Q: What surface does the binder cover? The target is a GIY-YIG nuclease superfamily protein from unclassified Candidatus Omnitrophota, possibly just one domain of it.

The target's sequence is MKKIKRKACFHVYILQCKNGTYYTGFTNDLKRRFKEHSTGRGARFLRGKGPFKLVYAKRYAYFLSAMRAERDVKKMSRKQKERLVAEHGNQSGMRLKG

The starting design, a 90-residue minibinder, is LKEFLKKLKKKKKSSLKDAIKEVLKIIKEQAKKKGLKEYQKFDEEDIESFFKSYLEDTGNDYTNEKTANKKLYKFAELIFFDIDEEKKEQ

Predicted complex (target, then binder):
């Protein structure tokens, strides 16, 4: 029996709301979760705060690695999150509209 | 691993807090066996926070205890698969 290999792809991400507020989240499917947030089927307190911009995303192969990272990002101050976005946003070019 | 999941199912009458304690205990036992020191440092607050994030991604709420209990076993399965597959990177 070969070991079970999951093509697990976890993301910790930051959305910027229309009013500039940041939202930190975790997902196993970034496109699905962004669509859910953008269509009002995601997090409750994001309702009415769109459109959203994906300003940060980092991929993790392991569930626990992603969970620790999300906890750490959620604890960051706004200034710390802005620094994080600046360092990675310049590299990604990743722009999801909705 | 599946034996651990069966034990969690047998304790289904316990509170969600008690179930989280059991998951943490098993994580520490498995992490110790594999020498994964960073996983041994988790506490109950960490596991509860991780579970809340997991539930949120699937559109669920931690305060809905019936739904949360259904998801707890899958959450534990994800963690145990990671510990089982994790190789120590230097």
């Amino acid at each position: 029996m070969k070991k079970i290999k999951r093509k697990a792809c976890f993301h910790v991400y930051i959305l910027q709301c229309k009013n500039g507020t940041y939202y930190t989240g975790f997902t196993n499917d970034l496109k699905r979760r962004f669509k859910e947030h953008s269509t009002g089927r995601g997090a409750r307190f994001l309702r009415g705060k769109g459109p959203f911009k994906l300003v940060y995303a980092k991929r993790y192969a392991y569930f626990l690695s992603a969970m620790r990272a999300e906890r750490d990002v959620k604890k960051m101050s706004r200034k710390q999150k802005e620094r994080l976005v600046a360092e990675h946003g310049n590299q990604s070019g990743m722009r999801l509209k909705g | 691993l599946k034996e651990f999941l069966k034990k969690l199912k047998k304790k289904k009458k316990s509170s969600l807090k008690d179930a989280i304690k059991e998951v943490l205990k098993i994580i520490k036992e498995q992490a110790k066996k594999k020498g994964l020191k960073e996983y041994q440092k988790f506490d109950e607050e960490d596991i509860e926070s991780f579970f809340k994030s997991y539930l949120e991604d699937t559109g669920n709420d931690y305060t809905n205890e019936k739904t949360a209990n259904k998801k707890l076993y899958k959450f534990a399965e994800l963690i145990f698969f990671d510990i089982d597959e994790e190789k120590k990177e230097q």

A: It lies along a target helix bearing the greasy F63, L64 and M67, followed by the charged R68, E70 and R71. The site extends to Y62 just before that helix, a strand carrying F26, and R33 on another helix. The binder's fourth and fifth helices supply most of the contacts. All structures and changes in binding described here are a computational model's predictions, not measurements.

Q: What does L78->A/E85->L/E86->P do in the binder's fifth helix?

A: Predicted affinity holds level. A78 still touches the target's F63. L85 rests on the target's Y62, which the glutamate only grazed, and P86 trades packing on that residue for a backbone hydrogen bond. Small gains and losses may cancel, and the starting design remains the working design.

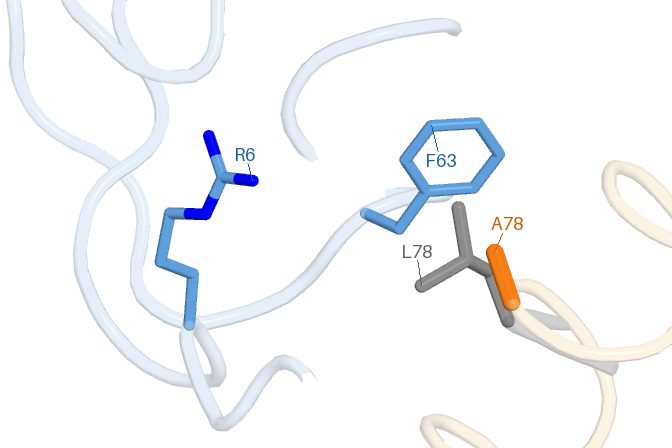
L78->A near the target's R6 and F63, with the old side chain gray, the new one orange and target residues blue. Dashes in these pictures mark polar contacts in a single prediction; a bond that most other predictions lack is treated as absent in the text.

Q: And K10->G/L36->V/Y39->D?

A: Again predicted affinity hardly moves. Binder positions 10 and 36 have no lasting target contact before or after. In the third helix, Y39 lay against the target's L64, whereas D39 forms a salt bridge with the target's R68. The binder's E38 loses its own bridge to that arginine, so one ion pair seems to replace another. The mutations are dropped.

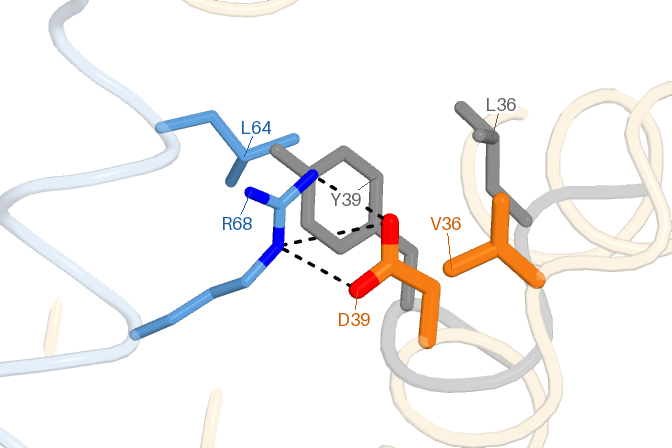
Y39->D and L36->V with the target's L64 and R68, the old binder laid onto the new pose.

Q: What about E86->K alone?

A: Predicted affinity rises. The lysine packs on the target's Y62, as the glutamate did, while the binder's F42 slips off the target's L64. Lysine can lay its long chain across an aromatic ring, but the contacts do not establish why it does better. This becomes the working design.

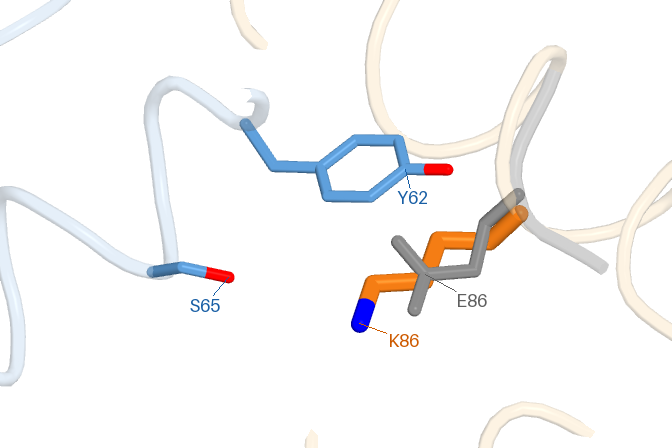
E86->K beside the target's Y62 and S65.

Q: How does L78->N compare with that?

A: There is no real change in predicted affinity. Asparagine meets the target's F63 as leucine did, suggesting that this spot need not be greasy. The binder's S53 and E56 lose contacts with the target's M67 and Y23, respectively, at no evident cost. L78 stays.

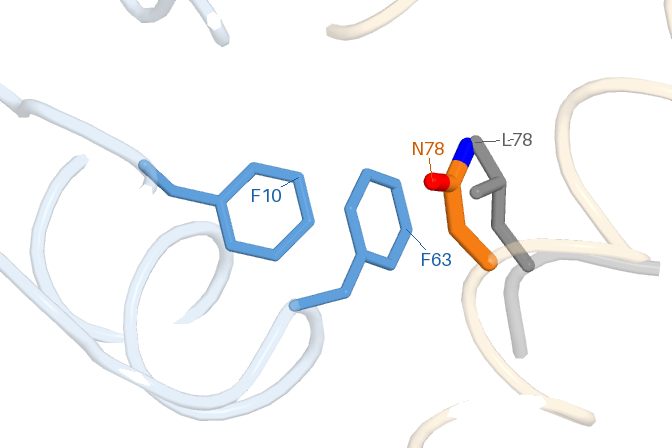
L78->N with the target's F10 and F63.

Q: What happens with D82->M?

A: Predicted affinity falls sharply, and the model cannot place the binder with confidence. In the fifth helix, D82 packs on the target's Y62 and F63 and hydrogen-bonds to the backbone of its F63 and L64. The first turn of a helix exposes amide groups that a carboxylate can cap. Methionine cannot do that well, which probably explains the loss, so D82 is kept.

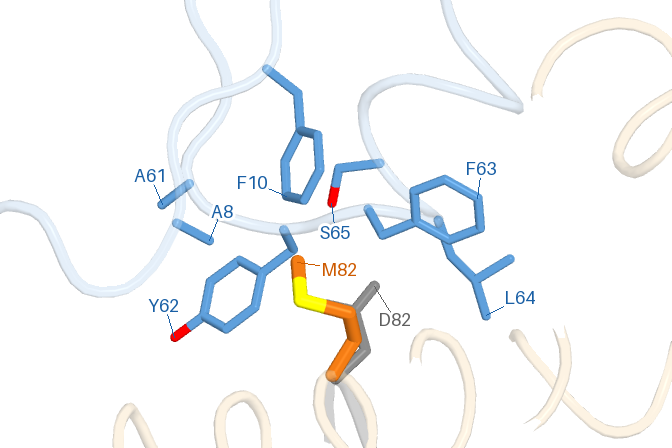
D82->M near the target's Y62, F63 and L64, the variant laid onto the earlier design's pose.

Q: And K86->W?

A: It brings a fall in predicted affinity. Tryptophan still packs on the target's Y62, so the contacts leave the difference unexplained. A bigger, aromatic partner for that ring is not automatically a better one, and lysine stays.

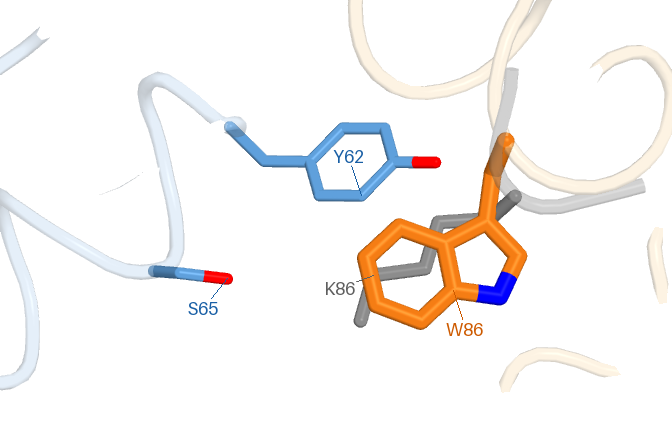
K86->W beside the target's Y62 and S65.

Q: What does Y54->A/E56->Y/D57->E do in the fourth helix?

A: The fall in predicted affinity is large, and no dependable pose emerges. Y54 had packed on the target's F63, and E56 had hydrogen-bonded to its Y23 and R33. D57 had touched the target's F26, hydrogen-bonded to its T27 and N28, and paired with its R32 and R33. Removing a ring while reshaping this polar network may be too much, though no single mutation can be blamed. None is kept.

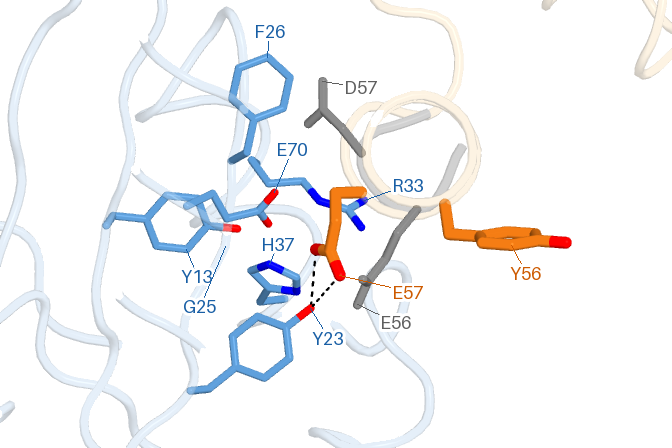
D57->E and E56->Y among the target's Y23, F26, R33 and E70.

Q: How does F50->M/Y54->H/K86->L fare?

A: Predicted affinity drops steeply here too, leaving the binder's position uncertain. F50, in the fourth helix, had spanned the target's L64, M67, R68 and R71, while Y54 and K86 touched its F63 and Y62. Flexible methionine and smaller, polar histidine may cover that helix less well, but their effects cannot be separated from that of L86. The working design stands.

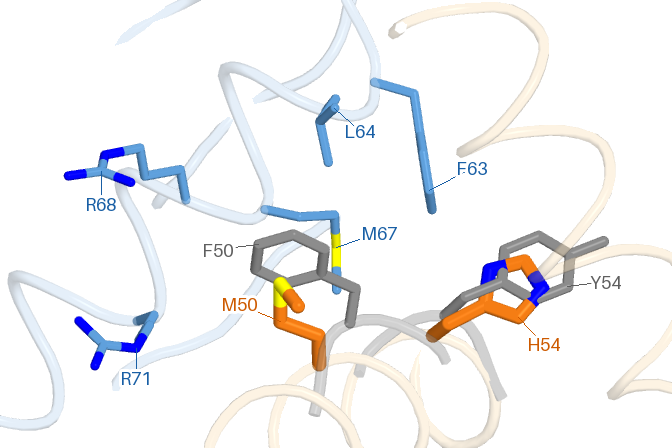
F50->M and Y54->H facing the target's F63, L64, M67, R68 and R71.

Q: And I79->L/E89->L in the fifth helix?

A: Predicted affinity goes down. I79 touched both F63 and L64 of the target, and leucine, branching farther from the backbone, reaches only F63. L89 just brushes the target's Y62, and the binder's F42 regains the target's L64. A poorer fit at 79 is plausible but unproven, and both mutations are discarded.

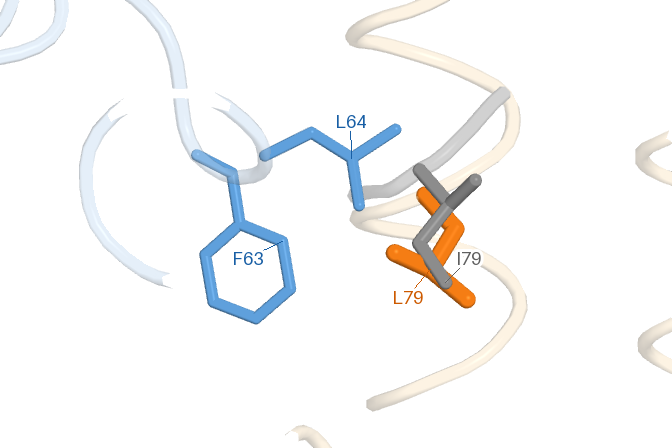
I79->L against the target's F63 and L64.

Q: What about E85->Q?

A: Predicted affinity is essentially unchanged. Acid and amide alike only skim the target's Y62, so charge seems to matter little at this edge. A salt bridge appears between the binder's E56 and the target's K74 without clear benefit. E85 remains.

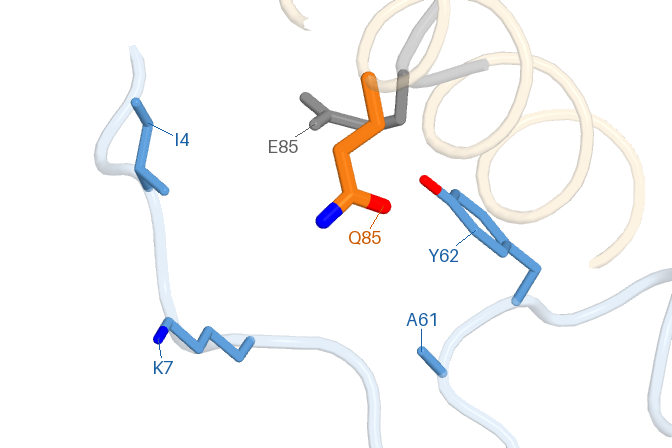
E85->Q near the target's K7 and Y62.

Q: What comes of F50->E/F75->Y?

A: A large fall in predicted affinity, with no reliable pose. Glutamate might seem to suit the target's R68 and R71, but it puts a charge where F50 also covered the target's nonpolar L64 and M67. Y75 adds a hydroxyl to a fifth-helix ring that packed on the target's F63. Either could be costly, and both phenylalanines stay.

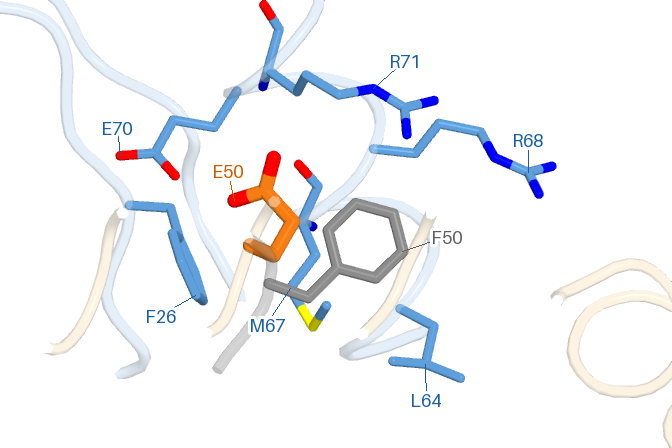
F50->E facing the target's L64, M67, R68 and R71.

Q: And D46->E/F50->V/D82->E?

A: Predicted affinity falls. In the fourth helix, E46 bridges to the target's R68 as well as R71, where aspartate reached only R71. E82 preserves the backbone hydrogen bonds of D82. V50, however, touches only the target's F63 and M67, giving up its L64 and both arginines. That lost packing is the likeliest cause, although it is not isolated. The set is not adopted.

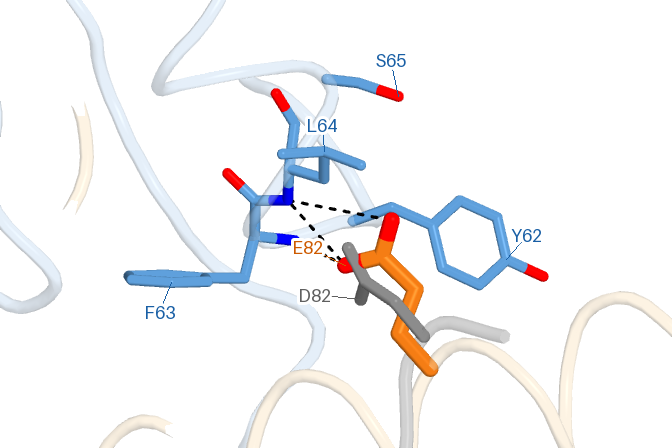
D82->E beside the target's Y62, F63, L64 and S65.

Q: What does D46->E/D57->N/L78->N do?

A: This combination raises predicted affinity. E46 again reaches the target's R68 and R71. N57 gives up the aspartate's salt bridges to the target's R32 and R33, and instead hydrogen-bonds to the target's E70 and F26 backbone. An amide can donate hydrogen bonds, so it suits an acidic neighbor that would repel aspartate. N78 still touches the target's F63, and the binder's E56 pairs with the target's K74.

Since L78->N alone made little difference, the gain probably involves 46, 57 or both. All three mutations enter the working design.

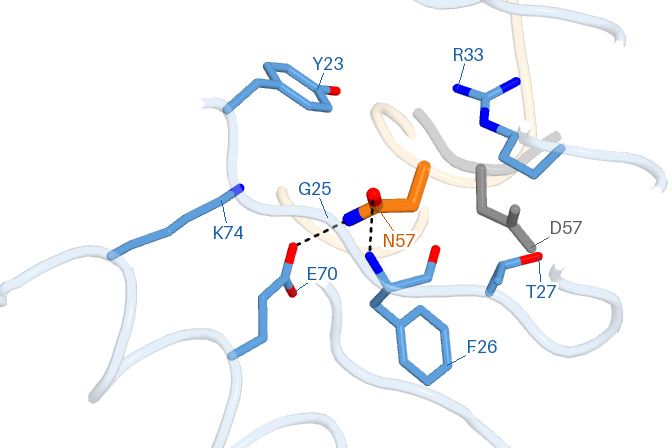
D57->N among the target's F26, T27, R33 and E70.

Q: How does Y39->E/F50->Y compare with that design?

A: Its predicted affinity is lower. Y50 retains the phenylalanine's packing and adds a hydrogen bond to the target's R71, but E39 scarcely reaches the target's L64, which Y39 covered. The lost ring at 39 or the cost of burying a hydroxyl at 50 could be responsible. Neither mutation is carried forward.

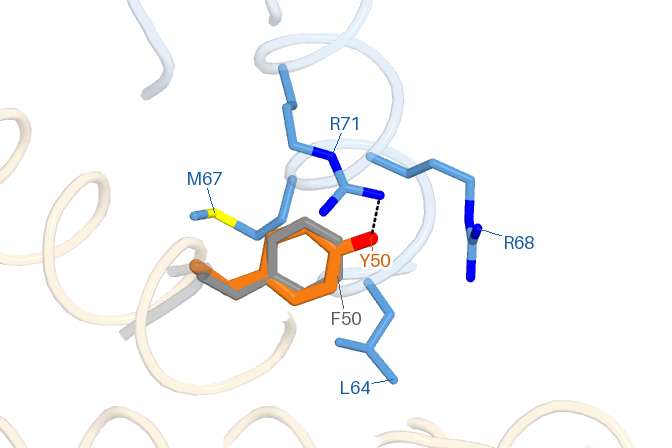
F50->Y against the target's L64, M67, R68 and R71.

Q: And F81->Y?

A: Predicted affinity stays about where it was. In this design F81, on the fifth helix, only grazes the target's K5, R6 and A8, and tyrosine makes no persistent contact. There seems to be little to win or lose, and F81 stays.

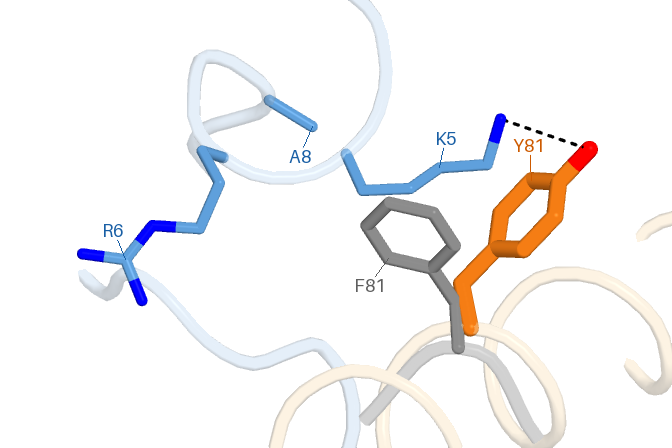
F81->Y near the target's K5, R6 and A8.

Q: What about Y39->D by itself?

A: Predicted affinity falls. Aspartate loses the packing on the target's L64 and finds no stable partner. When this mutation came with others earlier and predicted affinity held level, D39 had a salt bridge to the target's R68, now paired with the binder's E46. Giving up the ring apparently costs something when nothing compensates, so Y39 is retained.

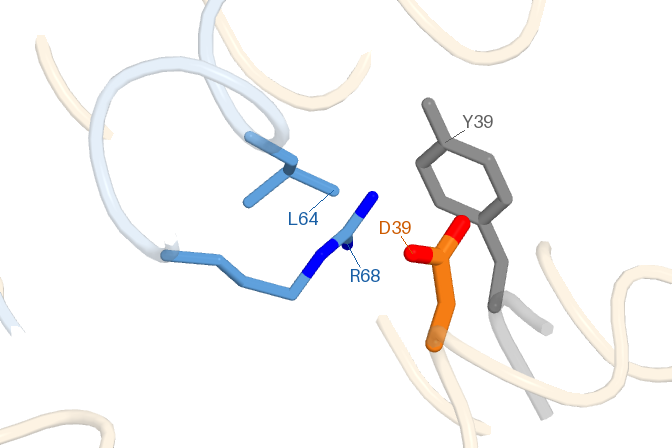
Y39->D with the target's L64 and R68.

Q: What happens with F50->L/N78->K/D82->W?

A: Predicted affinity falls a long way, and the binder shifts. W82 packs on the target's A8, F10, N28 and F63 but lacks the aspartate's backbone hydrogen bonds. L50 loses the target's L64, while K78 still touches its F63. The binder's E38 and Y39 move onto the target's Y62, and the binder's S53, Y54 and E56 each lose a contact. The new packing appears not to repay those losses, and the working design is unchanged.

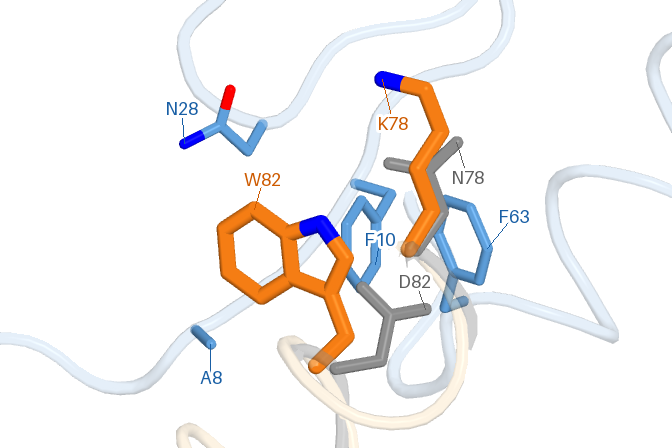
D82->W and N78->K near the target's A8, F10, N28 and F63, the old binder laid onto the new pose.

Q: And D82->W alone?

A: That suffices for a large fall in predicted affinity, with the binder's placement left in doubt. Like methionine, tryptophan cannot accept the hydrogen bonds from the backbone of the target's F63 and L64. This supports a capping role for D82, which stays.

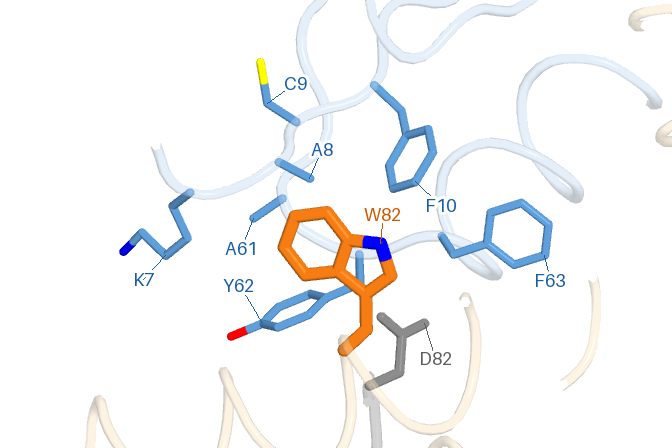
D82->W among the target's A8, F10, Y62 and F63.

Q: What does F42->L/S53->R do?

A: Predicted affinity rises. In the fourth helix, S53 hydrogen-bonded to the target's E70, and R53 turns that into a salt bridge. It also packs on the target's K74 despite their like charges, while the binder's E56 loses its bridge to that lysine. In a loop, L42 only brushes the target's L64 and R68, where F42 packed on L64. The new ion pair is a plausible source of the gain, but neither mutation is tested alone. Both are kept.

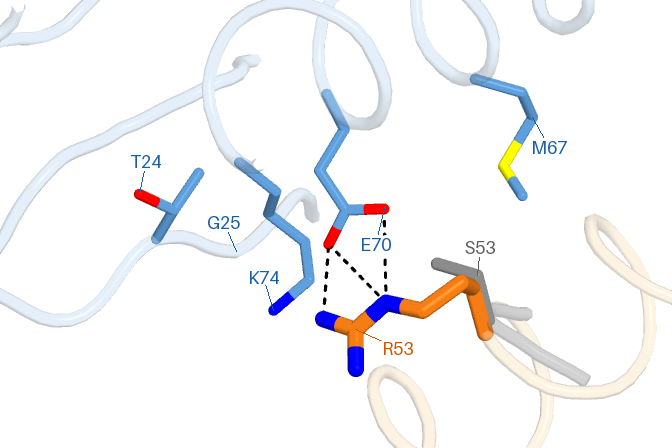
S53->R with the target's M67, E70 and K74.

Q: Which design is best overall?

A: The one just described, carrying F42->L/D46->E/S53->R/D57->N/L78->N/E86->K. Its predicted affinity is far above that of the start, and its interface is modelled with confidence.

Its sequence is LKEFLKKLKKKKKSSLKDAIKEVLKIIKEQAKKKGLKEYQKLDEEEIESFFKRYLENTGNDYTNEKTANKKLYKFAENIFFDIDEKKKEQ

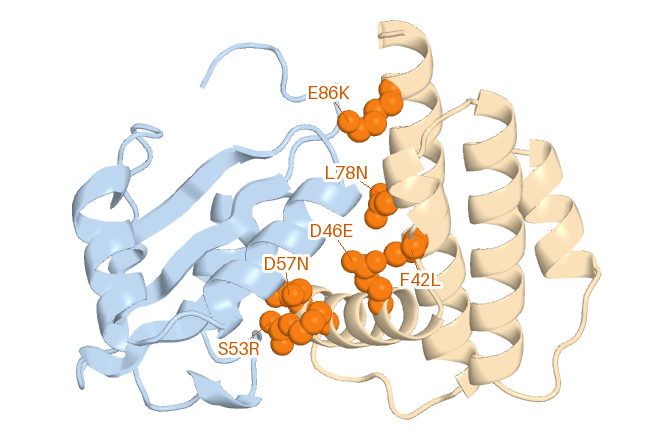
The whole final complex, with the target pale blue, the binder pale orange and side chains that differ from the start as orange spheres.

Q: What does this target want from a binder?

A: The predictions favor a carboxylate at binder position 82, preferably the original aspartate, to cap the backbone at the target's F63 and L64. Around it they favor nonpolar cover: the binder's Y54, F75 and I79 on the target's F63, Y39 on its L64, and F50 across its L64, M67 and arginine stems. Every design that replaces F50 has lower predicted affinity, though each carries other mutations too.

At the polar rim, the favored binder has glutamate at 46 for the target's R68 and R71, and arginine at 53 and asparagine at 57 for its E70, all introduced in combinations. Lysine at 86 is favored on its own, beside the target's Y62. Binder positions 78, 81 and 85 tolerate the mutations tried. The predictions argue against methionine or tryptophan at 82, tryptophan at 86, and trading the rings at 39 or 50 for acids merely because target arginines lie nearby.